# Side-chain replacements in a nanobody against RelE

The starting design was a 125-residue nanobody modelled against RelE from Methanomicrobiaceae, the mRNA-degrading endonuclease of the RelBE toxin-antitoxin system.

Target sequence: MAYEVRVTPSVIWRMRHLPEEVRERILDEVENLARQPDPSLHVKILQGGSAMPLCSFRVGAYRAILTIHHKEVQKIVVVVVGHRSEVYRKI

Starting nanobody: EVQLVESGGGVVQPGGSLRLSCAASGFTFSKYNMYWYRQAAGIERELIAAINTGGNTLYVDSVKGRFTISRDNSENTMYLQMNSLRAEDTGLYYCARIRLFGDEFYTDPTYFESWGQGTLVTVSS

Predicted structure:
Amino acid sequence: MAYEVRVTPSVIWRMRHLPEEVRERILDEVENLARQPDPSLHVKILQGGSAMPLCSFRVGAYRAILTIHHKEVQKIVVVVVGHRSEVYRKI
Amino acid sequence: EVQLVESGGGVVQPGGSLRLSCAASGFTFSKYNMYWYRQAAGIERELIAAINTGGNTLYVDSVKGRFTISRDNSENTMYLQMNSLRAEDTGLYYCARIRLFGDEFYTDPTYFESWGQGTLVTVSS
Repeated sequence: MAYEVRVTPSVIWRMRHLPEEVRERILDEVENLARQPDPSLHVKILQGGSAMPLCSFRVGAYRAILTIHHKEVQKIVVVVVGHRSEVYRKI
Repeated sequence: EVQLVESGGGVVQPGGSLRLSCAASGFTFSKYNMYWYRQAAGIERELIAAINTGGNTLYVDSVKGRFTISRDNSENTMYLQMNSLRAEDTGLYYCARIRLFGDEFYTDPTYFESWGQGTLVTVSS
């Protein structure tokens, strides 16, 4: 059963300004991640707080910063997207 | 290379019907939620109807029961069947696309990446 993917309005805004090819790849790869039996095996856990750790998912030179929720409703929430050179400054 | 081309507009009497088409190219049509917006003179674009990738639809109250949105993924085309047309339906009709995860409708026009050129519908006696 696939994880539900949700995004924040800030991610919608940022993805609007990406080249079409890049945006399509990010969407495709995050959808692929969501179809994995355990998406957490395919991300890097960032040093987050106790409530919900942030994870980094690599798509070429870009990163999707997200949280993965395993209980009740299995979902992935994408909170930041950006080039690897800048994305970590925004979290 | 992404293109949205609206067609099917024209002049029609009140109570008449028109069928609008939105031909899409340059992207994977079946992965996109598709929208019809209308712009009357001097007014911001307003949502009319939307259809998601699963075929679920959204209509504004003023067109419910009169307009029907549909899509044909094999033809990369979305349609708007407009019946019982009224003078207030006059305007430039645009199609728009957005790809998001899941089937949610986002209706704020500032979120859309691209718009067609529009097709004019004039309802007059």

Structures and binding outcomes alike were predicted by computer, not measured. Numbering is sequential along each chain, with no antibody scheme, and residues belong to the nanobody unless marked as the target's.

The nanobody sat across a strand and the neighboring helices near the target's N-terminus. In CDR1, Lys31 formed a salt bridge with target Asp28, and Tyr32 hydrogen-bonded to target Arg23 and Glu24. In CDR3, Arg97 paired with target Glu20, and Arg99 with target Glu24, Asp28 and Glu31.

Phe101 lay on a patch formed by target Val5, Val7, Leu27, Val30 and Glu31, while Tyr106 and Tyr111 rested on target Ile12. Thr110 made a backbone hydrogen bond to target Arg16, and Glu113 paired with target Arg23. Each variant was built on, and compared with, the best design so far, called the parent.

## Variant 1: Thr53Arg, Phe101Leu, Tyr106Pro

Together, these replacements were expected to enhance affinity. In CDR2, Thr53 had made no lasting contact, whereas the longer, positive arginine reached target Glu31 to form a salt bridge. Leu101 kept most of the phenylalanine's packing but lost target Val7, and Pro106 took over the tyrosine's contact with target Ile12.

The new charge pair was a plausible source of the gain, though it was not tested alone. This variant became the parent.

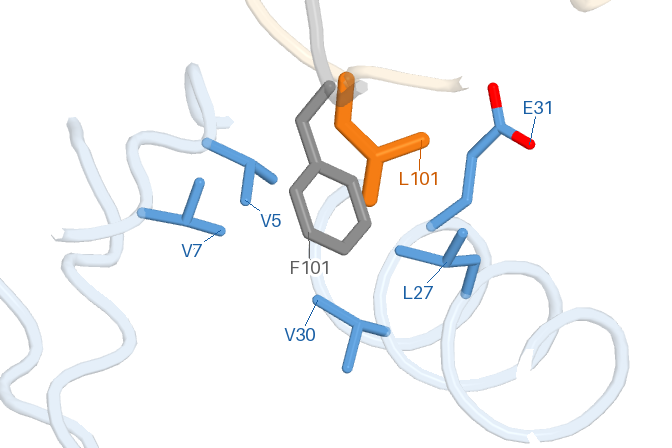
Phe101Leu is shown with target Val5, Val7, Leu27, Val30 and Glu31, with the old side chain gray, the new one orange and the target's residues blue. Here and below, any dashes link polar atoms that lie close in one sampled model; some don't hold up in repeat predictions, and the text doesn't count them.

## Variant 2: Phe112Ile

Predicted affinity decreased with Phe112Ile. The phenylalanine in CDR3 had only grazed target Arg16. Ile112 made a backbone hydrogen bond to it, and Tyr32 gained a hydrogen bond to target Arg23. These added contacts did not explain the decline, and the parent was kept.

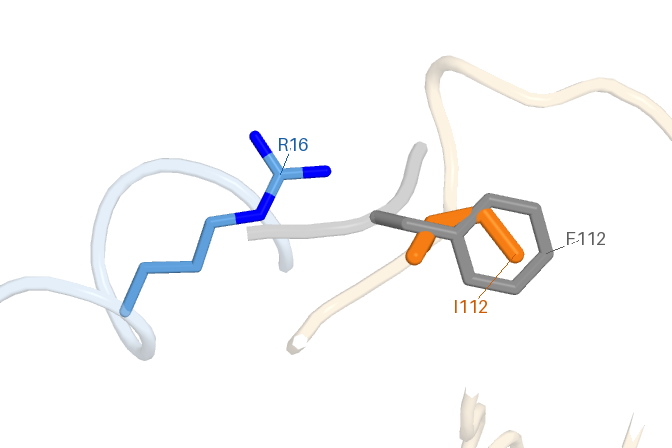
Phe112Ile appears beside target Arg16, with the old binder laid onto the new pose.

## Variant 3: Tyr32Val, Leu100Phe, Pro106Tyr, Phe112Gln

This combination was a far poorer predicted binder and was dropped. In the parent, Tyr32 had packed against and hydrogen-bonded to target Glu24, Leu100 and Pro106 had touched target Ile12, and Phe112 had brushed target Arg16.

The variant could not be placed reliably, so its contacts were unknown. Valine lacks tyrosine's reach and hydroxyl, making position 32 one suspect among several.

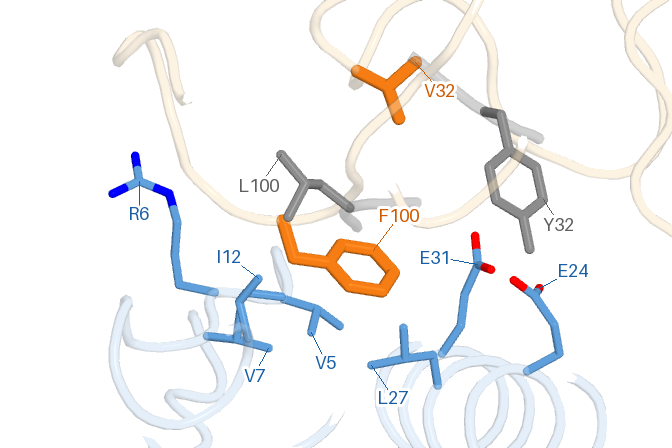
Leu100Phe and Tyr32Val are drawn with target Val5, Arg6, Val7, Ile12, Glu24, Leu27 and Glu31.

## Variant 4: Leu100Pro, Pro106Ile, Thr110Asp

The modelled interaction got much weaker with these CDR3 replacements. Pro100 lost the leucine's contact with target Ile12, although Ile106 still lay against that residue. Asp110 retained the backbone bond to target Arg16, and Glu113 gained packing against target Arg23.

Proline restricts the backbone, which may have been costly between Arg99 and Leu101, but its effect was not isolated. The parent stayed.

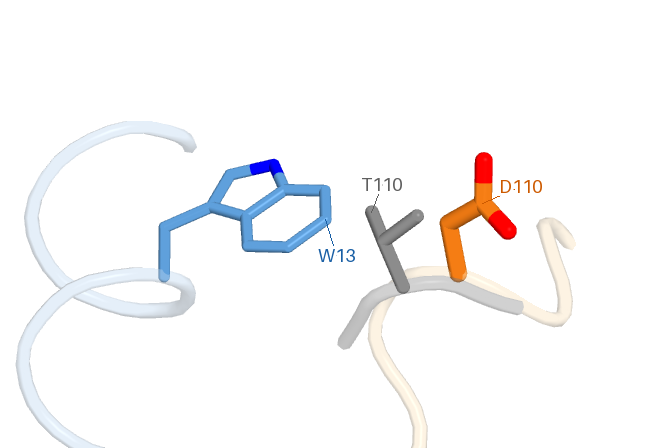
Thr110Asp is shown next to target Trp13.

## Variant 5: Gly54Asn, Thr57Ile, Thr110Asp

Predicted affinity was about the same with this set, which was not adopted. CDR2 positions 54 and 57 had no stable target contact before or after. Asp110 kept the backbone bond to target Arg16 and added packing against target Trp13, while Glu113 settled against target Arg23. The extra contacts brought no net benefit.

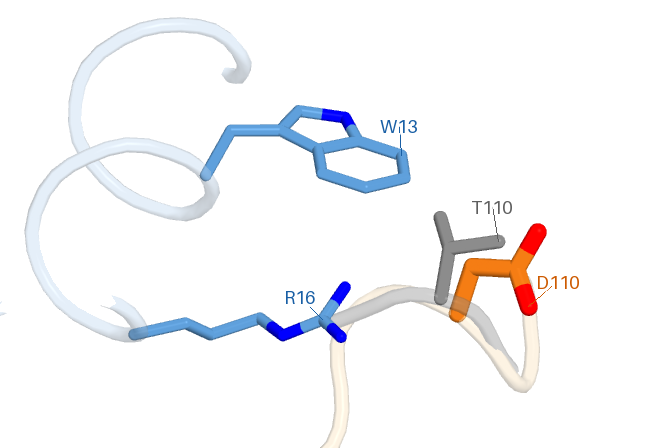
Thr110Asp appears with target Trp13 and Arg16.

## Variant 6: Arg99Leu

Arg99Leu alone was expected to reduce affinity sharply. The arginine had bridged target Glu24, Asp28 and Glu31 while lying against target Leu27. Leucine instead touched target Ile12 and Arg23, and the whole pose shifted. Phe27 now met target Glu20 and Thr28 hydrogen-bonded to target Glu24, but Leu100 left target Ile12 and Tyr111 left target Trp13.

This suggested that Arg99 anchored CDR3 to the acidic face of the helix, a job that an uncharged leucine could not do. Arginine was retained.

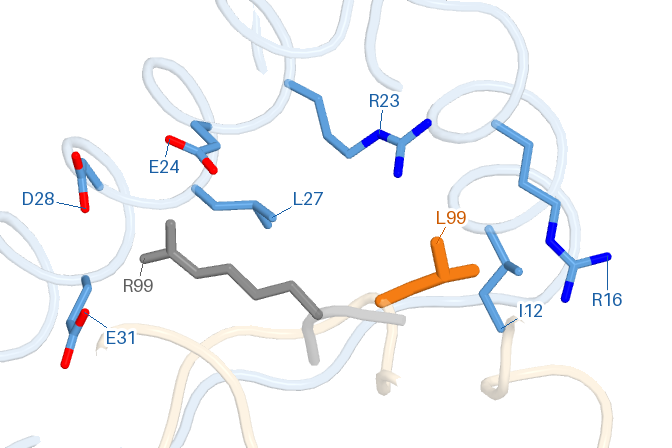
Arg99Leu is drawn among target Ile12, Arg16, Arg23, Glu24, Leu27, Asp28 and Glu31.

## Variant 7: Asn56Ala, Pro109Ala, Thr110Asp

This variant was expected to be a weaker binder and was set aside. Neither position 56 in CDR2 nor 109 in CDR3 engaged the target steadily, with either residue. Asp110 preserved the backbone bond to target Arg16, and Glu113 again gained packing with target Arg23. The contacts left the loss unexplained, though removing a proline might have loosened the loop.

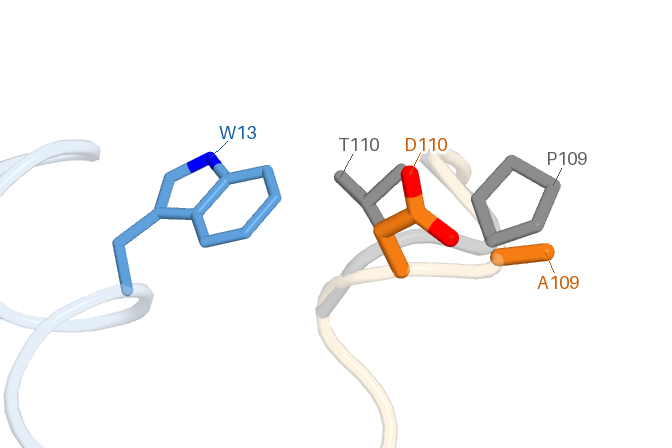
Thr110Asp and Pro109Ala are shown with target Trp13.

## Variant 8: Asn33Asp, Asn56Ala, Asp103Ser, Phe112Lys

Predicted affinity decreased greatly, and none of these replacements was kept. Asn33 in CDR1, Asn56 in CDR2 and Asp103 in CDR3 had lacked steady target contacts, and Phe112 had only skimmed target Arg16.

No dependable binding geometry emerged. Lysine near the target's positive Arg16 could have been unfavorable, but that remained a guess.

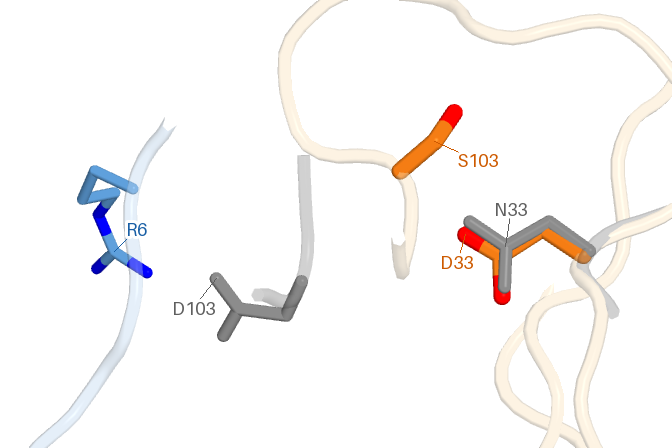
Asp103Ser and Asn33Asp appear with target Arg6, with the variant laid onto the earlier design's pose.

## Variant 9: Arg97Tyr, Gly102Phe, Glu104Gln

These CDR3 replacements gave a much poorer predicted binder, whose position on the target was uncertain. Arg97 had paired with target Glu20, despite sitting near the like-charged target Arg23. Gly102 had lightly touched target Val5, and Glu104 had brushed target Arg6 and Val7.

Losing the arginine's charge or putting a bulky ring beside the target strand could each have hurt. The parent was unchanged.

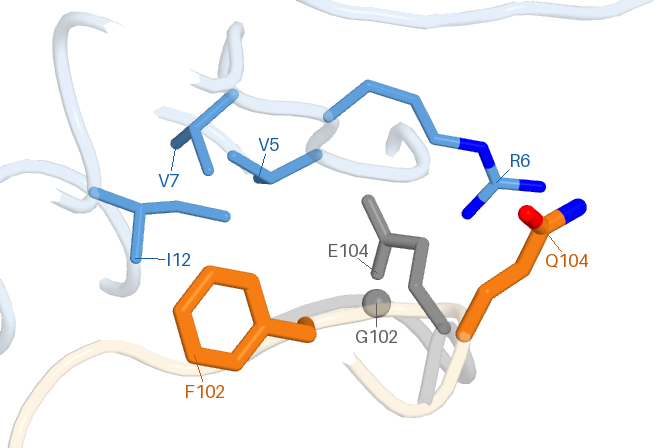
Gly102Phe and Glu104Gln are overlaid on the earlier design's pose, with target Val5, Arg6, Val7 and Ile12.

## Variant 10: Tyr111Met

Tyr111Met left the modelled interaction essentially unchanged. Methionine kept the tyrosine's packing with target Ile12 and Trp13 and also reached target Pro9, while Glu113 gained packing with target Arg23. A flexible nonpolar chain apparently served this CDR3 site about as well as an aromatic ring. Tyrosine stayed in the parent.

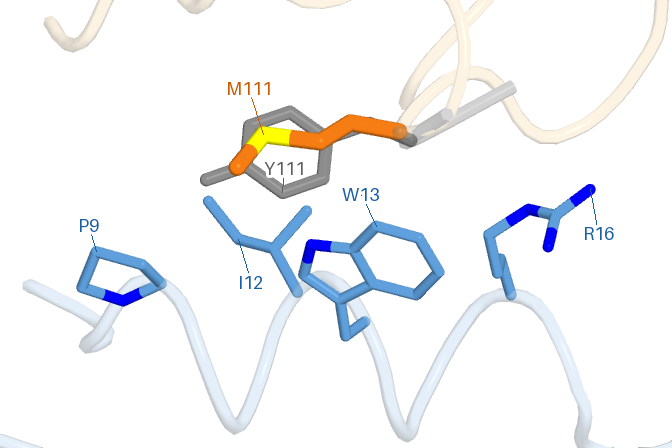
Tyr111Met is drawn with target Pro9, Ile12, Trp13 and Arg16.

## Variant 11: Thr110Glu

With Thr110Glu, the modelled interaction got stronger. Glutamate maintained the backbone bond to target Arg16 and added packing against target Trp13, and Glu113 came to rest against target Arg23.

Asp110 had made similar contacts in variant 5 without a net gain, albeit alongside other replacements. Glutamate's extra methylene may have allowed a better fit against the tryptophan ring. This variant became the parent.

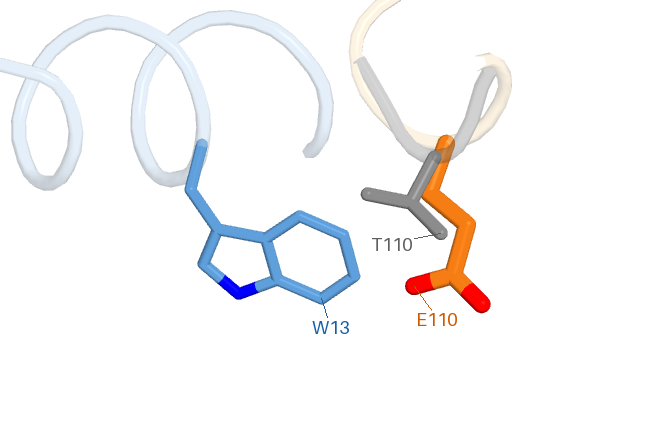
Thr110Glu is shown beside target Trp13.

## Variant 12: Ile98Tyr, Leu101Gly, Phe112Asp

This CDR3 set was expected to reduce affinity severely and was discarded. In the new parent, Ile98 had grazed target Ile12, Leu101 had covered target Val5, Leu27, Val30 and Glu31, and Phe112 had made a backbone hydrogen bond to target Arg16.

The variant had no trustworthy placement. Glycine offers no side chain to cover a mostly nonpolar patch, a likely cost that could not be separated from the other changes.

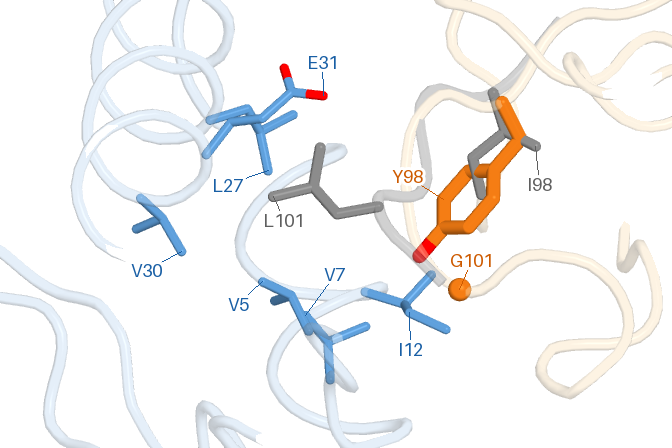
Leu101Gly and Ile98Tyr are laid onto the earlier design's pose, with target Val5, Val7, Ile12, Leu27, Val30 and Glu31.

## Variant 13: Arg53Ala, Arg99Lys, Leu100Gln

A far weaker binder was expected from this combination, so the parent stood. Arg53 had paired with target Glu31, Arg99 with target Glu24, Asp28 and Glu31, and Leu100 had rested on target Ile12.

The new complex was too uncertain to read contacts from. Alanine removed a charge, glutamine made a nonpolar site polar, and lysine kept the charge without arginine's broad hydrogen-bonding group. Any of these could have contributed.

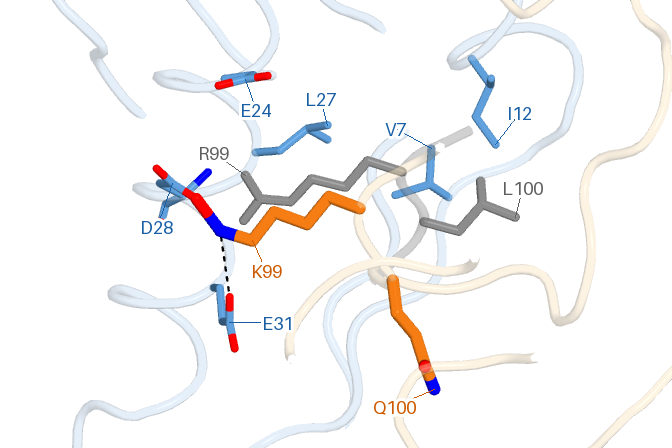
Arg99Lys and Leu100Gln appear with target Val7, Ile12, Glu24, Leu27, Asp28 and Glu31.

## Variant 14: Glu110Arg

Glu110Arg made little difference to predicted affinity. Like glutamate, arginine lay against target Trp13 and made the backbone bond to target Arg16. Tolerance of a charge reversal suggested that the methylene chain common to both residues mattered more than the charge at its tip. Glu110 was kept.

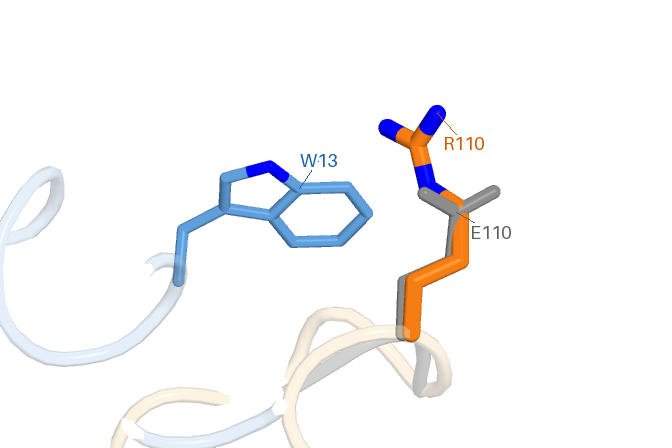
Glu110Arg is drawn next to target Trp13.

## Variant 15: Asn33Asp, Pro106Ile, Glu110Asp

Predicted affinity fell steeply with these replacements. Position 33 still had no steady contact, Ile106 only skimmed target Ile12 where proline had packed, and the shorter Asp110 lost both target Trp13 and Arg16.

Farther away, Arg53 lost its salt bridge to target Glu31 and Leu101 left target Val30. The disturbance was widespread and could not be assigned to a single replacement. The variant was dropped.

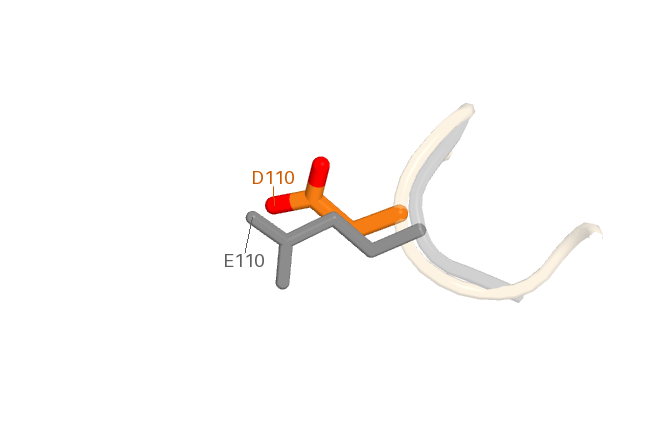
Glu110Asp is shown with the old binder laid onto the new pose and no target residue near enough to draw.

## Variant 16: Phe27His, Lys31His, Phe112Gln

The modelled interaction became far weaker with this set, which was not retained. In CDR1, His27 packed against target Glu20 and Glu24, where phenylalanine had only grazed the former. However, His31 lost the lysine's salt bridge to target Asp28, as might be expected of a shorter, mostly neutral side chain.

Gln112 lost the backbone bond to target Arg16, and Pro106 left target Ile12. A new salt bridge from Glu104 to target Arg6 apparently did not compensate.

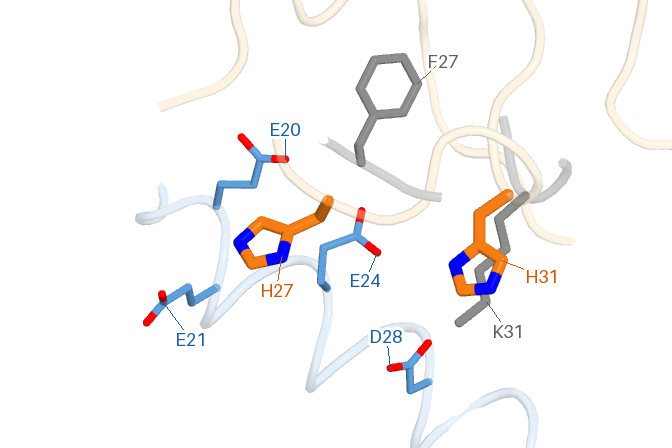
Phe27His and Lys31His appear with target Glu20, Glu21, Glu24 and Asp28.

## Variant 17: Phe27Thr, Arg99Lys, Asp103Gln, Glu113Met

This variant was a much poorer predicted binder and could not be positioned with confidence. Phe27 had made only slight contact with target Glu20, but the others had formed salt bridges in this parent: Arg99 with the target's acidic helix, Asp103 with target Arg6, and Glu113 with target Arg23.

Disturbing those pairs together was a plausible cause, although lysine at 99 was again not tested alone. The parent remained.

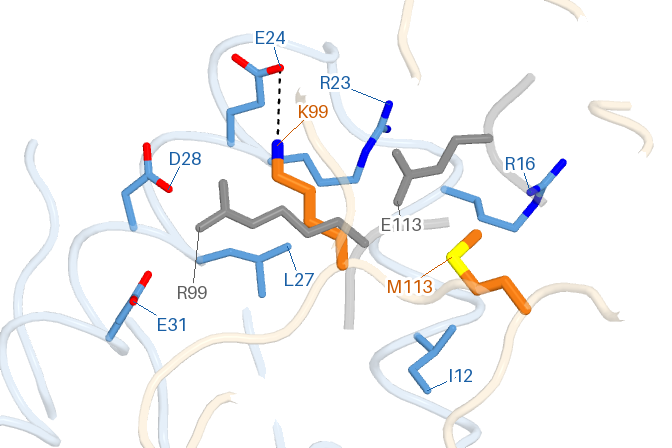
Arg99Lys and Glu113Met are drawn with target Ile12, Arg16, Arg23, Glu24, Leu27, Asp28 and Glu31.

## Variant 18: Ser30Arg, Leu101Phe, Glu110Asp

These replacements were expected to reduce affinity and were not carried forward. Position 30 in CDR1 made no lasting contact either way. Phe101 gained target Val7 but lost target Val30, and Asp110 kept its backbone bond to target Arg16 while losing target Trp13.

Gly102 also lost a backbone-to-backbone hydrogen bond with target Val5, and Pro106 came off target Ile12. The larger ring at 101 may have displaced the adjoining loop.

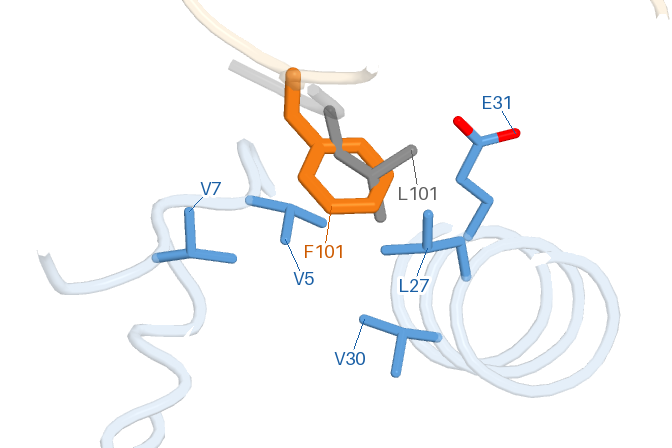
Leu101Phe is shown with target Val5, Val7, Leu27, Val30 and Glu31.

## Variant 19: Asn56Gly, Leu100Ile, Asp103Ser, Phe112Met

Predicted affinity increased with this combination, and it was kept. Position 56 still had no steady contact, and Ile100 touched target Ile12 more lightly than leucine had. Ser103 gave up the salt bridge to target Arg6 and only brushed target Glu4, while Met112 preserved the backbone bond to target Arg16. The contacts did not account for the gain, and no single replacement could be credited.

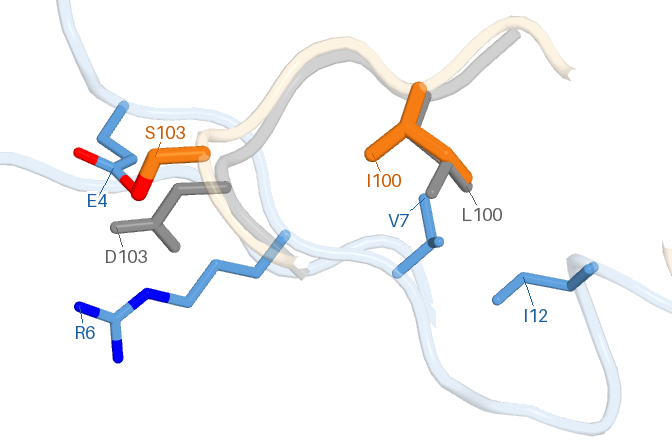
Leu100Ile and Asp103Ser appear with target Glu4, Arg6, Val7 and Ile12.

## The final design

Variant 19 was the best overall and a far better predicted binder than the start. It carried Thr53Arg, Asn56Gly, Leu100Ile, Phe101Leu, Asp103Ser, Tyr106Pro, Thr110Glu and Phe112Met.

Final nanobody: EVQLVESGGGVVQPGGSLRLSCAASGFTFSKYNMYWYRQAAGIERELIAAINRGGGTLYVDSVKGRFTISRDNSENTMYLQMNSLRAEDTGLYYCARIRILGSEFPTDPEYMESWGQGTLVTVSS

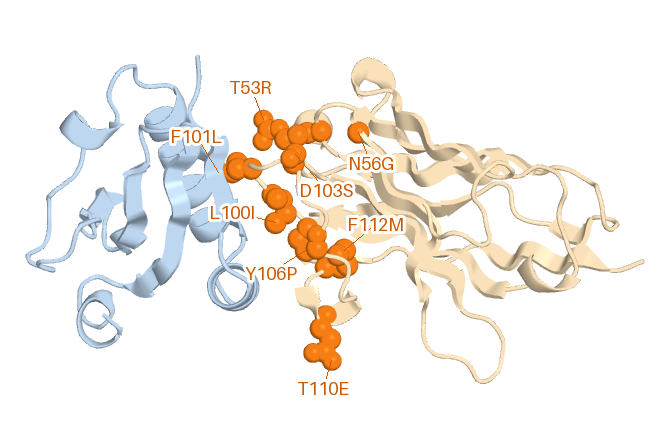
The whole final complex is shown with the target pale blue, the binder pale orange and the side chains that differ from the start as orange spheres.

## What this target wants from a binder

The predictions favored positive side chains along the target's acidic helix: Lys31 for target Asp28, Arg53 for target Glu31, Arg97 for target Glu20, and Arg99 for target Glu24, Asp28 and Glu31. The evidence was most direct for Arg99. Tyr32 added a hydrogen bond to target Glu24, and Glu113 supplied the negative partner for target Arg23.

Beside these charges, they favored nonpolar packing, with Leu101 on the patch around target Val5, Leu27 and Val30, Pro106 on target Ile12, and tyrosine or methionine at 111 on target Ile12 and Trp13. Position 110 suited a long side chain, glutamate or arginine, against target Trp13. Backbone hydrogen bonds joined Gly102 to target Val5 and Met112 to target Arg16.

The clearest replacements to avoid were Arg99Leu and, less severely, Phe112Ile. Proline at 100, glycine at 101, a bulky residue at 102, lysine at 99 and the loss of Lys31 or Tyr32 all accompanied large predicted losses, but only in combination, so their individual costs remained uncertain.